The starting design is an antibody Fv set against the protein component of ribonuclease P from Lactobacillales. All structures and binding outcomes here are computed predictions, and none has been measured.

Target: MKKSYRVKSEKDFQALFSKGKSYANRKFVIYRLAKEQPHYRLGLSVSKKLGNAVTRNLIKRRLRHIVMALDLKDCHHDIVIIARKGVEGLTYQEMKSNLIHVLKIADLL

Starting design: VH: QVQLKESGPGLVAPSQSLSITCTVSGFWDKYMIVSWIRQPPGKGLEWLGVILYLNYKEYNSAFLSRLSISKDNSKSQVFLKMNSLQTDDTAIYYCVRDYDLLLDVWGAGTTVTVSS VL: DVLMTQTPLSLPVSLGDQASISCRSSQSLDFYDGLILLEWYLQKPGQSPQLLIYKASERFSGVPDRFSGSGSGTDFTLKINRVEAEDLGLYYCFQTLDDPNTFGGGTKLEIK

Structure prediction before any mutation:
């Protein structure tokens, strides 16, 4: 994923959490915040509770691949996807299915 | 607009199996999440399990060995099967839509009585 | 499993009274910044449960403003200002932090 599509600064994460709207399903939480920007930006949060660094990096890589493969709506939001307990046990297709579902709930897909 | 309706056997003998069908009308989406919840007579609500898009399932551990949830997208139906029934499995059984972690649409419930 | 404990088990009231129902969880229901995974449901006599409150304090669509939820962490309260006859029934708190999701034991709101 291109660096311009990533939420990077701590200030931007804090704005997302304090001012953004939240949506959830059993596997993911999404925060979204409308921004004056040419496209969406994506942050990923995978807690240490879900596994060691190898496991967490695998989850993040899969989530990035899924989001990049999806055609998000003409979106100008900052978006954070937070993995919940149980994501570490999902296959790629199960991860994709749950992510599509919560993105639709969040009106992003 | 979305409606859920449970259809079950009513009376079942101990040691037998329970099968309940939840039929969804108004709107069906293959991404729809359905949970099963029961309520024994005079008691509170008990979450049984859930089924998602790719037949991913989670069950309450107390029922894990004898509970099975499945669905048929072509019929807009979700199925609950529970084996080895005992009299304390007597309850009203509900299918419920899970949207944004909210149990927002409930079926009317179907009463199952386990008695010899 | 997350244990949900409600008090009282029975709450006798007169119409027009204020009512307060407590729910306590065995672990914090705060999930990430500002999200609280606690809901309240009402089951009226002879009916299926219906959603009242989500995210601890947000009223679901169509729920009268006499219902209010509050709390965070492990302690939560549902309040009913000026109880009406249609408010009578069983109240349940419900957590969606962890699987299995779990209900409280219920509180019966009934006439004195």
């Amino acid at each position: 994923m291109k660096k311009s599509y990533r939420v990077k600064s701590e200030k931007d994460f804090q704005a997302l959490f304090s001012k953004g709207k939240s949506y959830a399903n059993r596997k993911f939480v999404i925060y979204r915040l409308a921004k004056e920007q040419p496209h969406y930006r994506l942050g990923l949060s995978v807690s240490k509770k879900l596994g060691n660094a190898v496991t967490r990096n695998l989850i993040k890589r899969r989530l990035r691949h899924i989001v990049m493969a999806l055609d998000l709506k003409d979106c100008h939001h900052d978006i954070v996807i937070i993995a919940r307990k149980g994501v570490e046990g999902l296959t790629y297709q199960e991860m994709k299915s749950n992510l599509i579902h919560v993105l639709k709930i969040a009106d992003l897909l | 607009q979305v409606q859920l309706k449970e259809s079950g056997p009513g009376l079942v003998a101990p040691s037998q199996s329970l099968s309940i069908t939840c039929t969804v009308s108004g709107f069906w989406d293959k991404y729809m999440i359905v949970s099963w919840i029961r309520q024994p007579p005079g008691k509170g609500l008990e979450w049984l399990g859930v089924i998602l898009y790719l037949n991913y399932k989670e069950y309450n551990s107390a029922f894990l060995s004898r509970l099975s949830i499945s669905k048929d997208n072509s019929k807009s139906q979700v199925f609950l099967k529970m084996n080895s029934l005992q009299t304390d499995d007597t309850a009203i059984y509900y299918c419920v839509r899970d949207y944004d972690l909210l149990l927002d649409v409930w079926g009317a419930g179907t009463t199952v009585t386990v008695s010899s | 499993d997350v244990l949900m404990t409600q008090t009282p088990l029975s709450l006798p009231v007169s119409l027009g009274d204020q009512a307060s129902i407590s729910c306590r969880s065995s672990q914090s229901l705060d999930f990430y910044d500002g999200l609280i995974l606690l809901e309240w449901y009402l089951q009226k006599p002879g009916q299926s449960p219906q959603l009242l409150i989500y995210k601890a304090s947000e009223r679901f669509s169509g729920v009268p403003d006499r219902f209010s939820g509050s709390g965070s962490g492990t302690d939560f309260t549902l309040k009913i200002n000026r109880v009406e006859a249609e408010d009578l029934g069983l109240y349940y708190c419900f957590q969606t932090l962890d699987d299995p999701n779990t209900f409280g034991g219920g509180t019966k709101l009934e006439i004195k």

Heavy and light chain residues carry the prefixes H: and L:, and target residues have none. Numbering is sequential along each chain, not by an antibody scheme.

The heavy chain lies along the target helix running from E94 to I105. The light chain covers F17 and the strand residues S22, V29 and I82, and reaches R84 and K85 in a loop. Both chains surround R26, another loop residue, which forms salt bridges with H:D98 and L:D99.

## Variant 1: L:D33P

L:D33 in CDR-L1 rests against F17. What does proline do here?

Result: The variant ranks better and becomes the current lead. L:P33 keeps the F17 contact and adds a backbone hydrogen bond to Y31. A nonpolar ring probably suits this aromatic patch better than a charge, and may steady the loop.

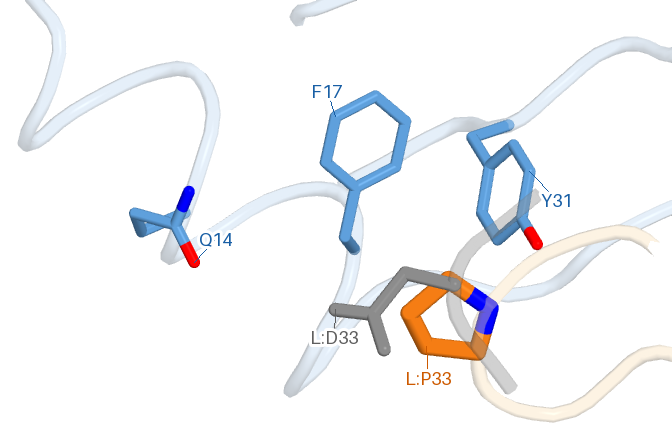
L:D33P near Q14, F17 and Y31, with the old side chain gray, the new one orange and target residues blue. These views use one predicted model apiece and draw its polar contacts as dashes; the text follows the consensus of the predictions, so the two can differ.

## Variant 2: H:V50K

H:V50 in CDR-H2 sits against R26. How does a lysine fare in its place?

Result: It ranks far worse. No reliable pose emerges, so the contacts cannot be read. A long, positive side chain plausibly crowds and repels the arginine.

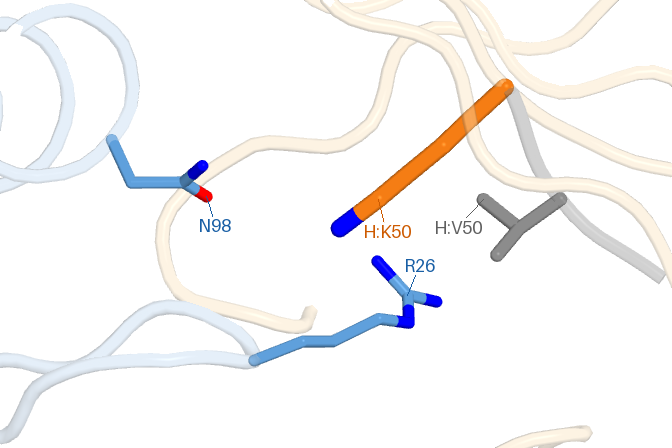
H:V50K with R26 and N98.

## Variant 3: H:D100G

H:D100 in CDR-H3 hydrogen-bonds to the A24 backbone and presses on I105. What happens without its side chain?

Result: Predicted affinity rises sharply, and this is the new lead. H:G100 only grazes A24, H101 and I105. Elsewhere, H:D29 gains a salt bridge with K104 and H:Y31 meets S97, while a few packing contacts lapse. Burying a carboxylate beside I105 may have cost more than its hydrogen bond repaid.

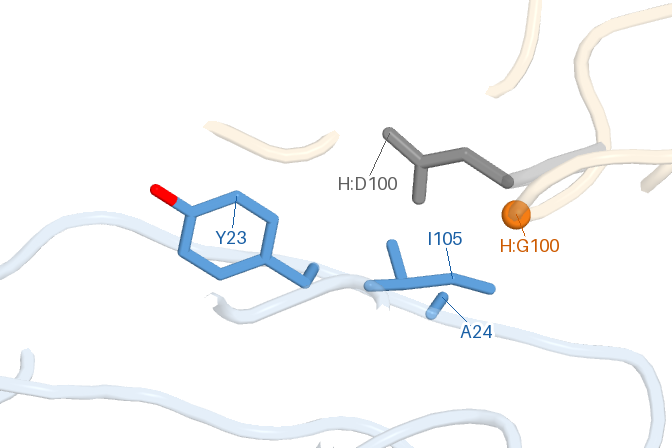
H:D100G with Y23, A24 and I105.

## Variant 4: L:L97V

L:L97 in CDR-L3 hydrogen-bonds to R84 through its own backbone. Does a shorter side chain matter?

Result: The ranking barely moves, and the lead stays. L:V97 makes the same bond, which probably depends little on the side chain.

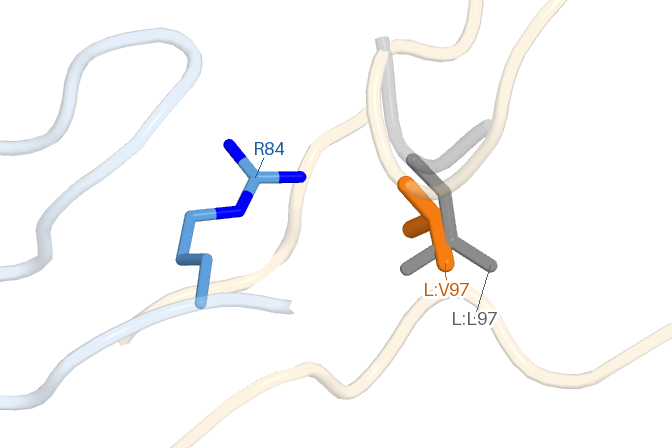
L:L97V with R84.

## Variant 5: H:Y56K

H:Y56 in CDR-H2 lies against K27 and L90. What follows from trading its ring for lysine?

Result: The edit is predicted to be tolerated, without displacing the lead. H:K56 leaves those residues and leans on E94, so one contact may offset what is lost.

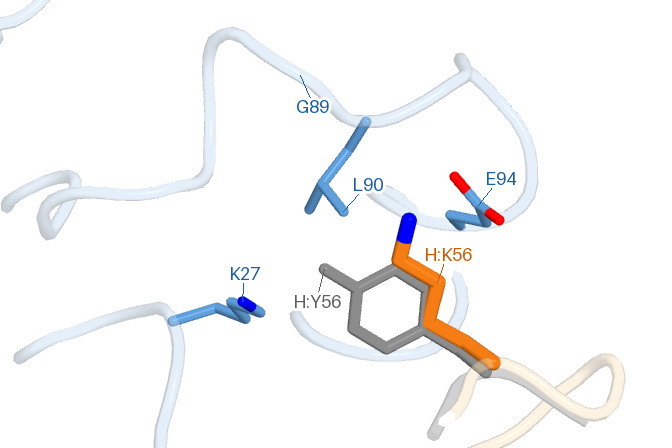
H:Y56K with K27, G89, L90 and E94.

## Variant 6: H:Y31M

H:Y31 in CDR-H1 covers S97 and I100 on the helix. How does methionine compare?

Result: It is predicted to diminish binding. H:M31 touches I100 and H101 instead. The H:D29 bridge to K104 and the H:L54 contact with E94 disappear, though CDR-L1 gains contacts. A flat ring may brace the heavy chain on the helix better than a flexible side chain.

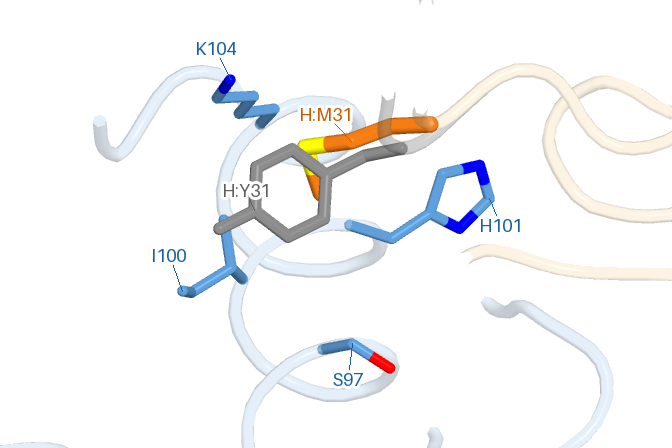
H:Y31M with S97, I100, H101 and K104.

## Variant 7: H:I33L

H:I33 in CDR-H1 contacts H101. What changes with its isomer, leucine?

Result: Predicted affinity is essentially level, so the edit is not kept. H:L33 holds H101 and also reaches R26, apparently filling much the same nonpolar role.

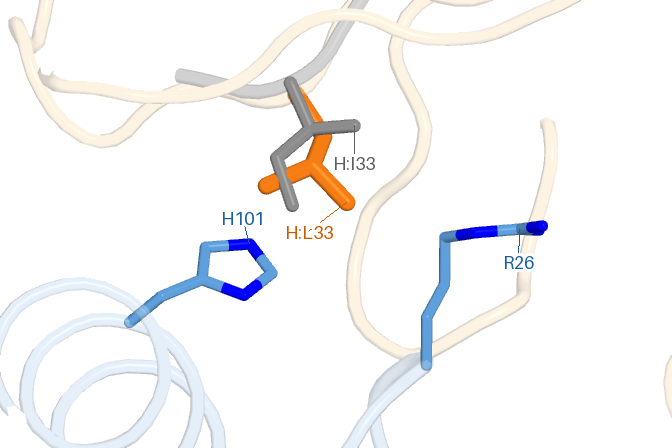
H:I33L with R26 and H101.

## Variant 8: L:K55L

L:K55 in CDR-L2 hydrogen-bonds to both the backbone and side chain of S22. What is the effect of leucine here?

Result: The edit is predicted to be severely damaging. L:L55 has no lasting contact with the target, and heavy chain contacts rearrange. Leucine's side chain cannot donate hydrogen bonds, so an anchor on the strand is probably lost.

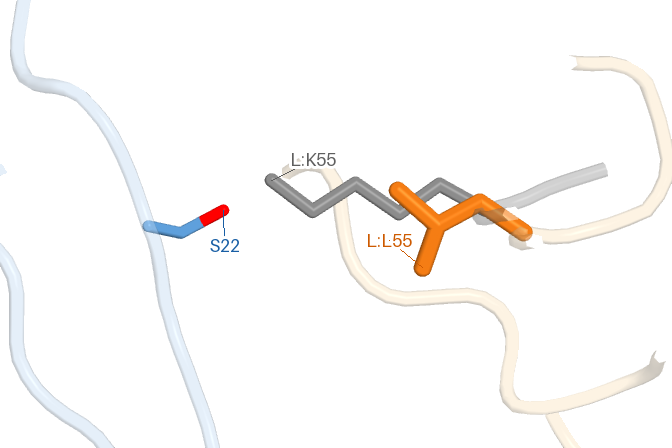
L:K55L with S22.

## Variant 9: H:I33P

The lead still has H:I33 against H101. How does proline behave there?

Result: It ranks about the same, leaving the lead in place. H:P33 also meets H101. As with leucine, a modest nonpolar surface seems sufficient.

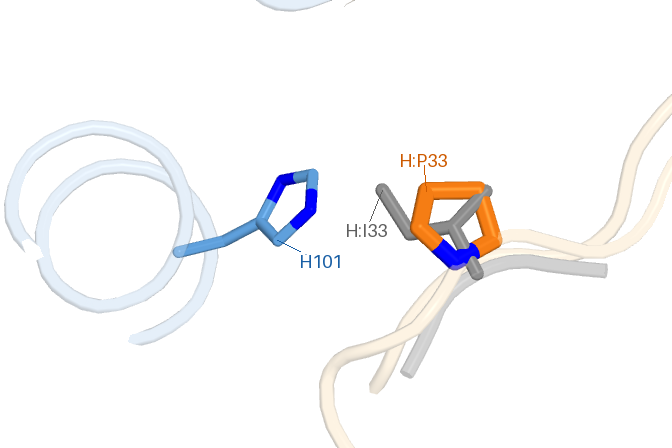
H:I33P with H101.

## Variant 10: H:L54N

H:L54 in CDR-H2 nestles against Q93 and E94. What does a polar amide do in this spot?

Result: Predicted affinity falls. H:N54 merely brushes S97, H:Y31 shifts from S97 to K104, and the H:D29 salt bridge goes. Leucine likely fits the aliphatic parts of Q93 and E94 in a way asparagine cannot.

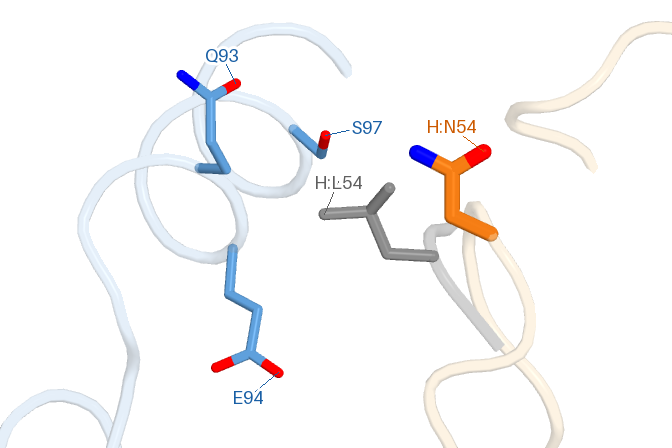
H:L54N with Q93, E94 and S97.

## Variant 11: H:L54F + H:Y99L + L:Y32S + L:N101S

H:L54 contacts Q93 and E94, H:Y99 in CDR-H3 contacts I105, and L:Y32 in CDR-L1 contacts Y31 and I82. L:N101 in CDR-L3 hydrogen-bonds to R26. How do these edits fare together?

Result: The combination ranks worse. H:F54 and H:L99 only skim Q93 and I105, respectively. L:S32 hydrogen-bonds to Y31 but leaves I82. L:S101 keeps the bond to R26, while H:E58 loses its salt bridge to that arginine. Looser packing on the helix may contribute, but no single edit can be blamed.

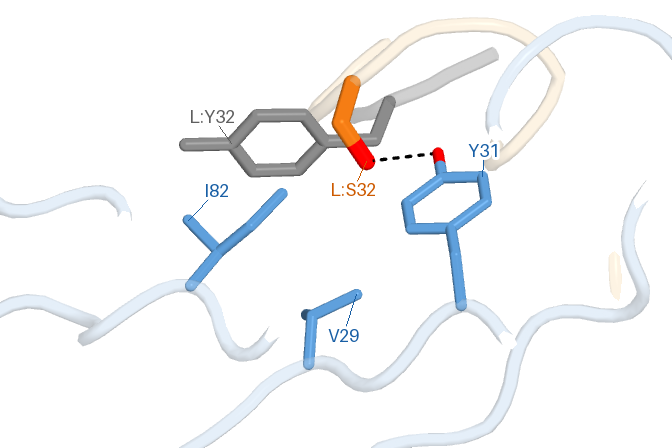
L:Y32S with V29, Y31 and I82.

## Variant 12: H:D29P + L:F31L + L:P33D + L:L35T

H:D29 in CDR-H1 pairs with K104. In CDR-L1, L:F31 lies on V29 and R84, L:P33 on F17 with its backbone bond to Y31, and L:L35 on V29. What comes of changing them all?

Result: Predicted affinity falls steeply. H:P29 makes no stable contact, L:L31 scarcely reaches V29 and R84, and L:T35 leaves V29. L:D33 bonds to Y31 and touches I82, but loses F17. The set undoes variant 1 and thins the nonpolar cover on V29. Both plausibly matter, though their shares are unknown.

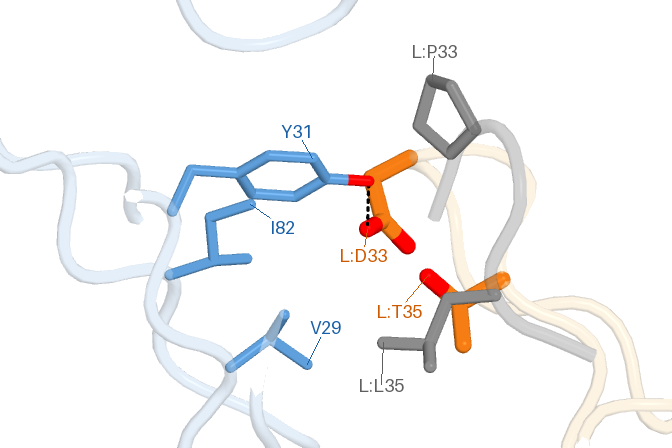
L:P33D and L:L35T with V29, Y31 and I82, the old binder laid onto the new pose.

## Variant 13: H:M32L + H:Y53F + H:D98E + L:Y32A

H:M32 in CDR-H1 has no consistent target contact, H:Y53 in CDR-H2 touches S97, and H:D98 in CDR-H3 now only grazes R26 and H101. L:Y32 rests on Y31 and I82. What is their joint effect?

Result: The set is predicted to boost binding and becomes the lead. H:E98 forms a salt bridge with R26, and H:F53 spreads across S97, N98 and H101. L:A32 keeps Y31 while L:F31 picks up I82, and H:L32 stays out of contact. The H:D29 bridge to K104 is lost, so it appears dispensable. Glutamate's longer reach and the broader helix contact are plausible causes, but neither is tested alone.

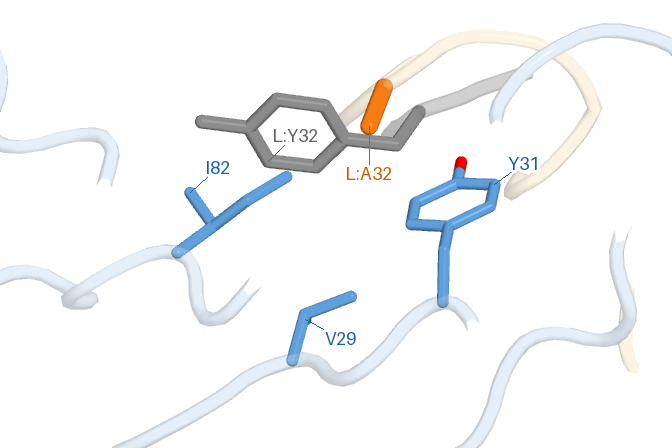
L:Y32A with V29, Y31 and I82.

## Variant 14: H:Y56W + H:Y99L + H:G100S + L:G34R

H:Y56 hydrogen-bonds to K27 and lies against it, L90 and E94. H:Y99 contacts I105. H:G100 is just within reach of A24 and I105, as L:G34 in CDR-L1 is of Y31. Where do these replacements leave the design?

Result: It ranks about level with the lead, which is retained. L:R34 hydrogen-bonds to the backbones of F17, S18 and G20, and H:S100 bonds to that of A24 and touches I105. H:W56 keeps the packing but loses the K27 bond, H:L99 leaves I105, and H:E58 parts from R26. Gains and losses may cancel.

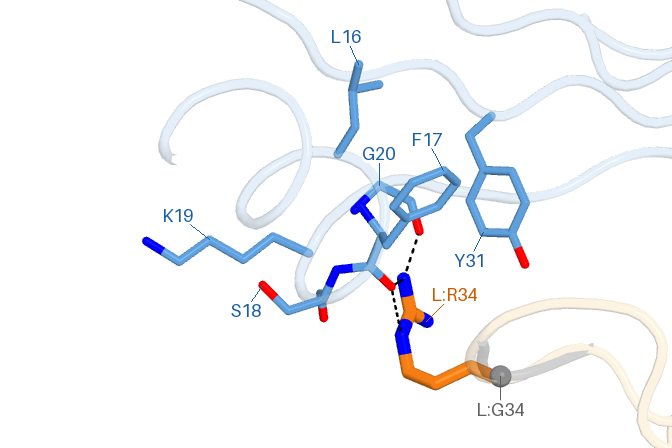
L:G34R with L16, F17, S18, K19, G20 and Y31.

## Variant 15: L:D99E

L:D99 in CDR-L3 forms a salt bridge with R26. What does a longer acid do here?

Result: Predicted binding hardly changes, and the edit is not adopted. L:E99 keeps the bridge while H:E58 loses its own to R26. Either acid seems able to serve here.

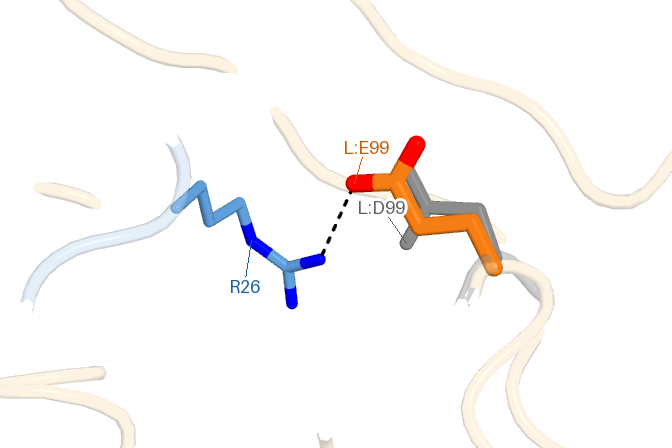
L:D99E with R26.

## The final design

The best design is variant 13, carrying L:D33P + H:D100G + H:M32L + H:Y53F + H:D98E + L:Y32A. It ranks far better than the start, and its interface is predicted with confidence.

Final design: VH: QVQLKESGPGLVAPSQSLSITCTVSGFWDKYLIVSWIRQPPGKGLEWLGVILFLNYKEYNSAFLSRLSISKDNSKSQVFLKMNSLQTDDTAIYYCVREYGLLLDVWGAGTTVTVSS VL: DVLMTQTPLSLPVSLGDQASISCRSSQSLDFAPGLILLEWYLQKPGQSPQLLIYKASERFSGVPDRFSGSGSGTDFTLKINRVEAEDLGLYYCFQTLDDPNTFGGGTKLEIK

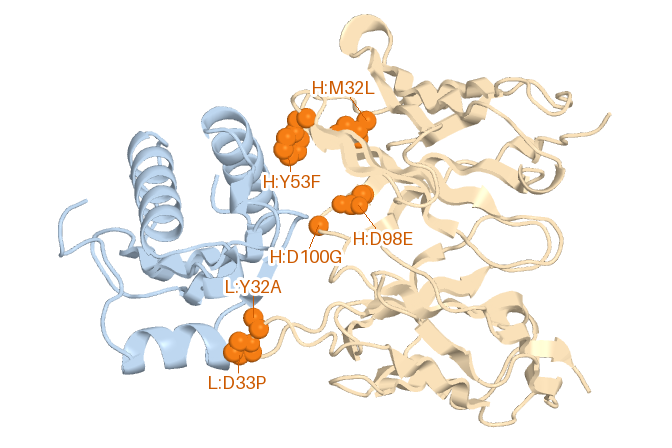
The whole final complex, with the target pale blue, the binder pale orange and side chains that differ from the start as orange spheres.

## What this target wants

The predictions favor surrounding R26 with acids, namely H:E58, H:E98 and L:D99, backed by nonpolar H:V50, H:L52 and H:L101. Nearby, H:E58 also pairs with K27, and L:D98 with K85.

Along the helix they favor an aromatic ring at H:31 and leucine at H:54, with H:F53 as part of a successful set. At H:100, beside A24 and I105, glycine is strongly preferred to aspartate.

On the light chain side, they favor lysine at L:55 to hydrogen-bond with S22, and proline at L:33 against F17. Large nonpolar residues at L:31 and L:35 appear useful over V29, though they were changed only in a group. H:33, H:56, L:97 and L:99 tolerate the single edits tried.

The predictions argue against a positive charge at H:50 beside R26, an acid at H:100 or L:33, and a nonpolar replacement for L:K55. Added hydrogen bonds alone do not guarantee better predicted binding.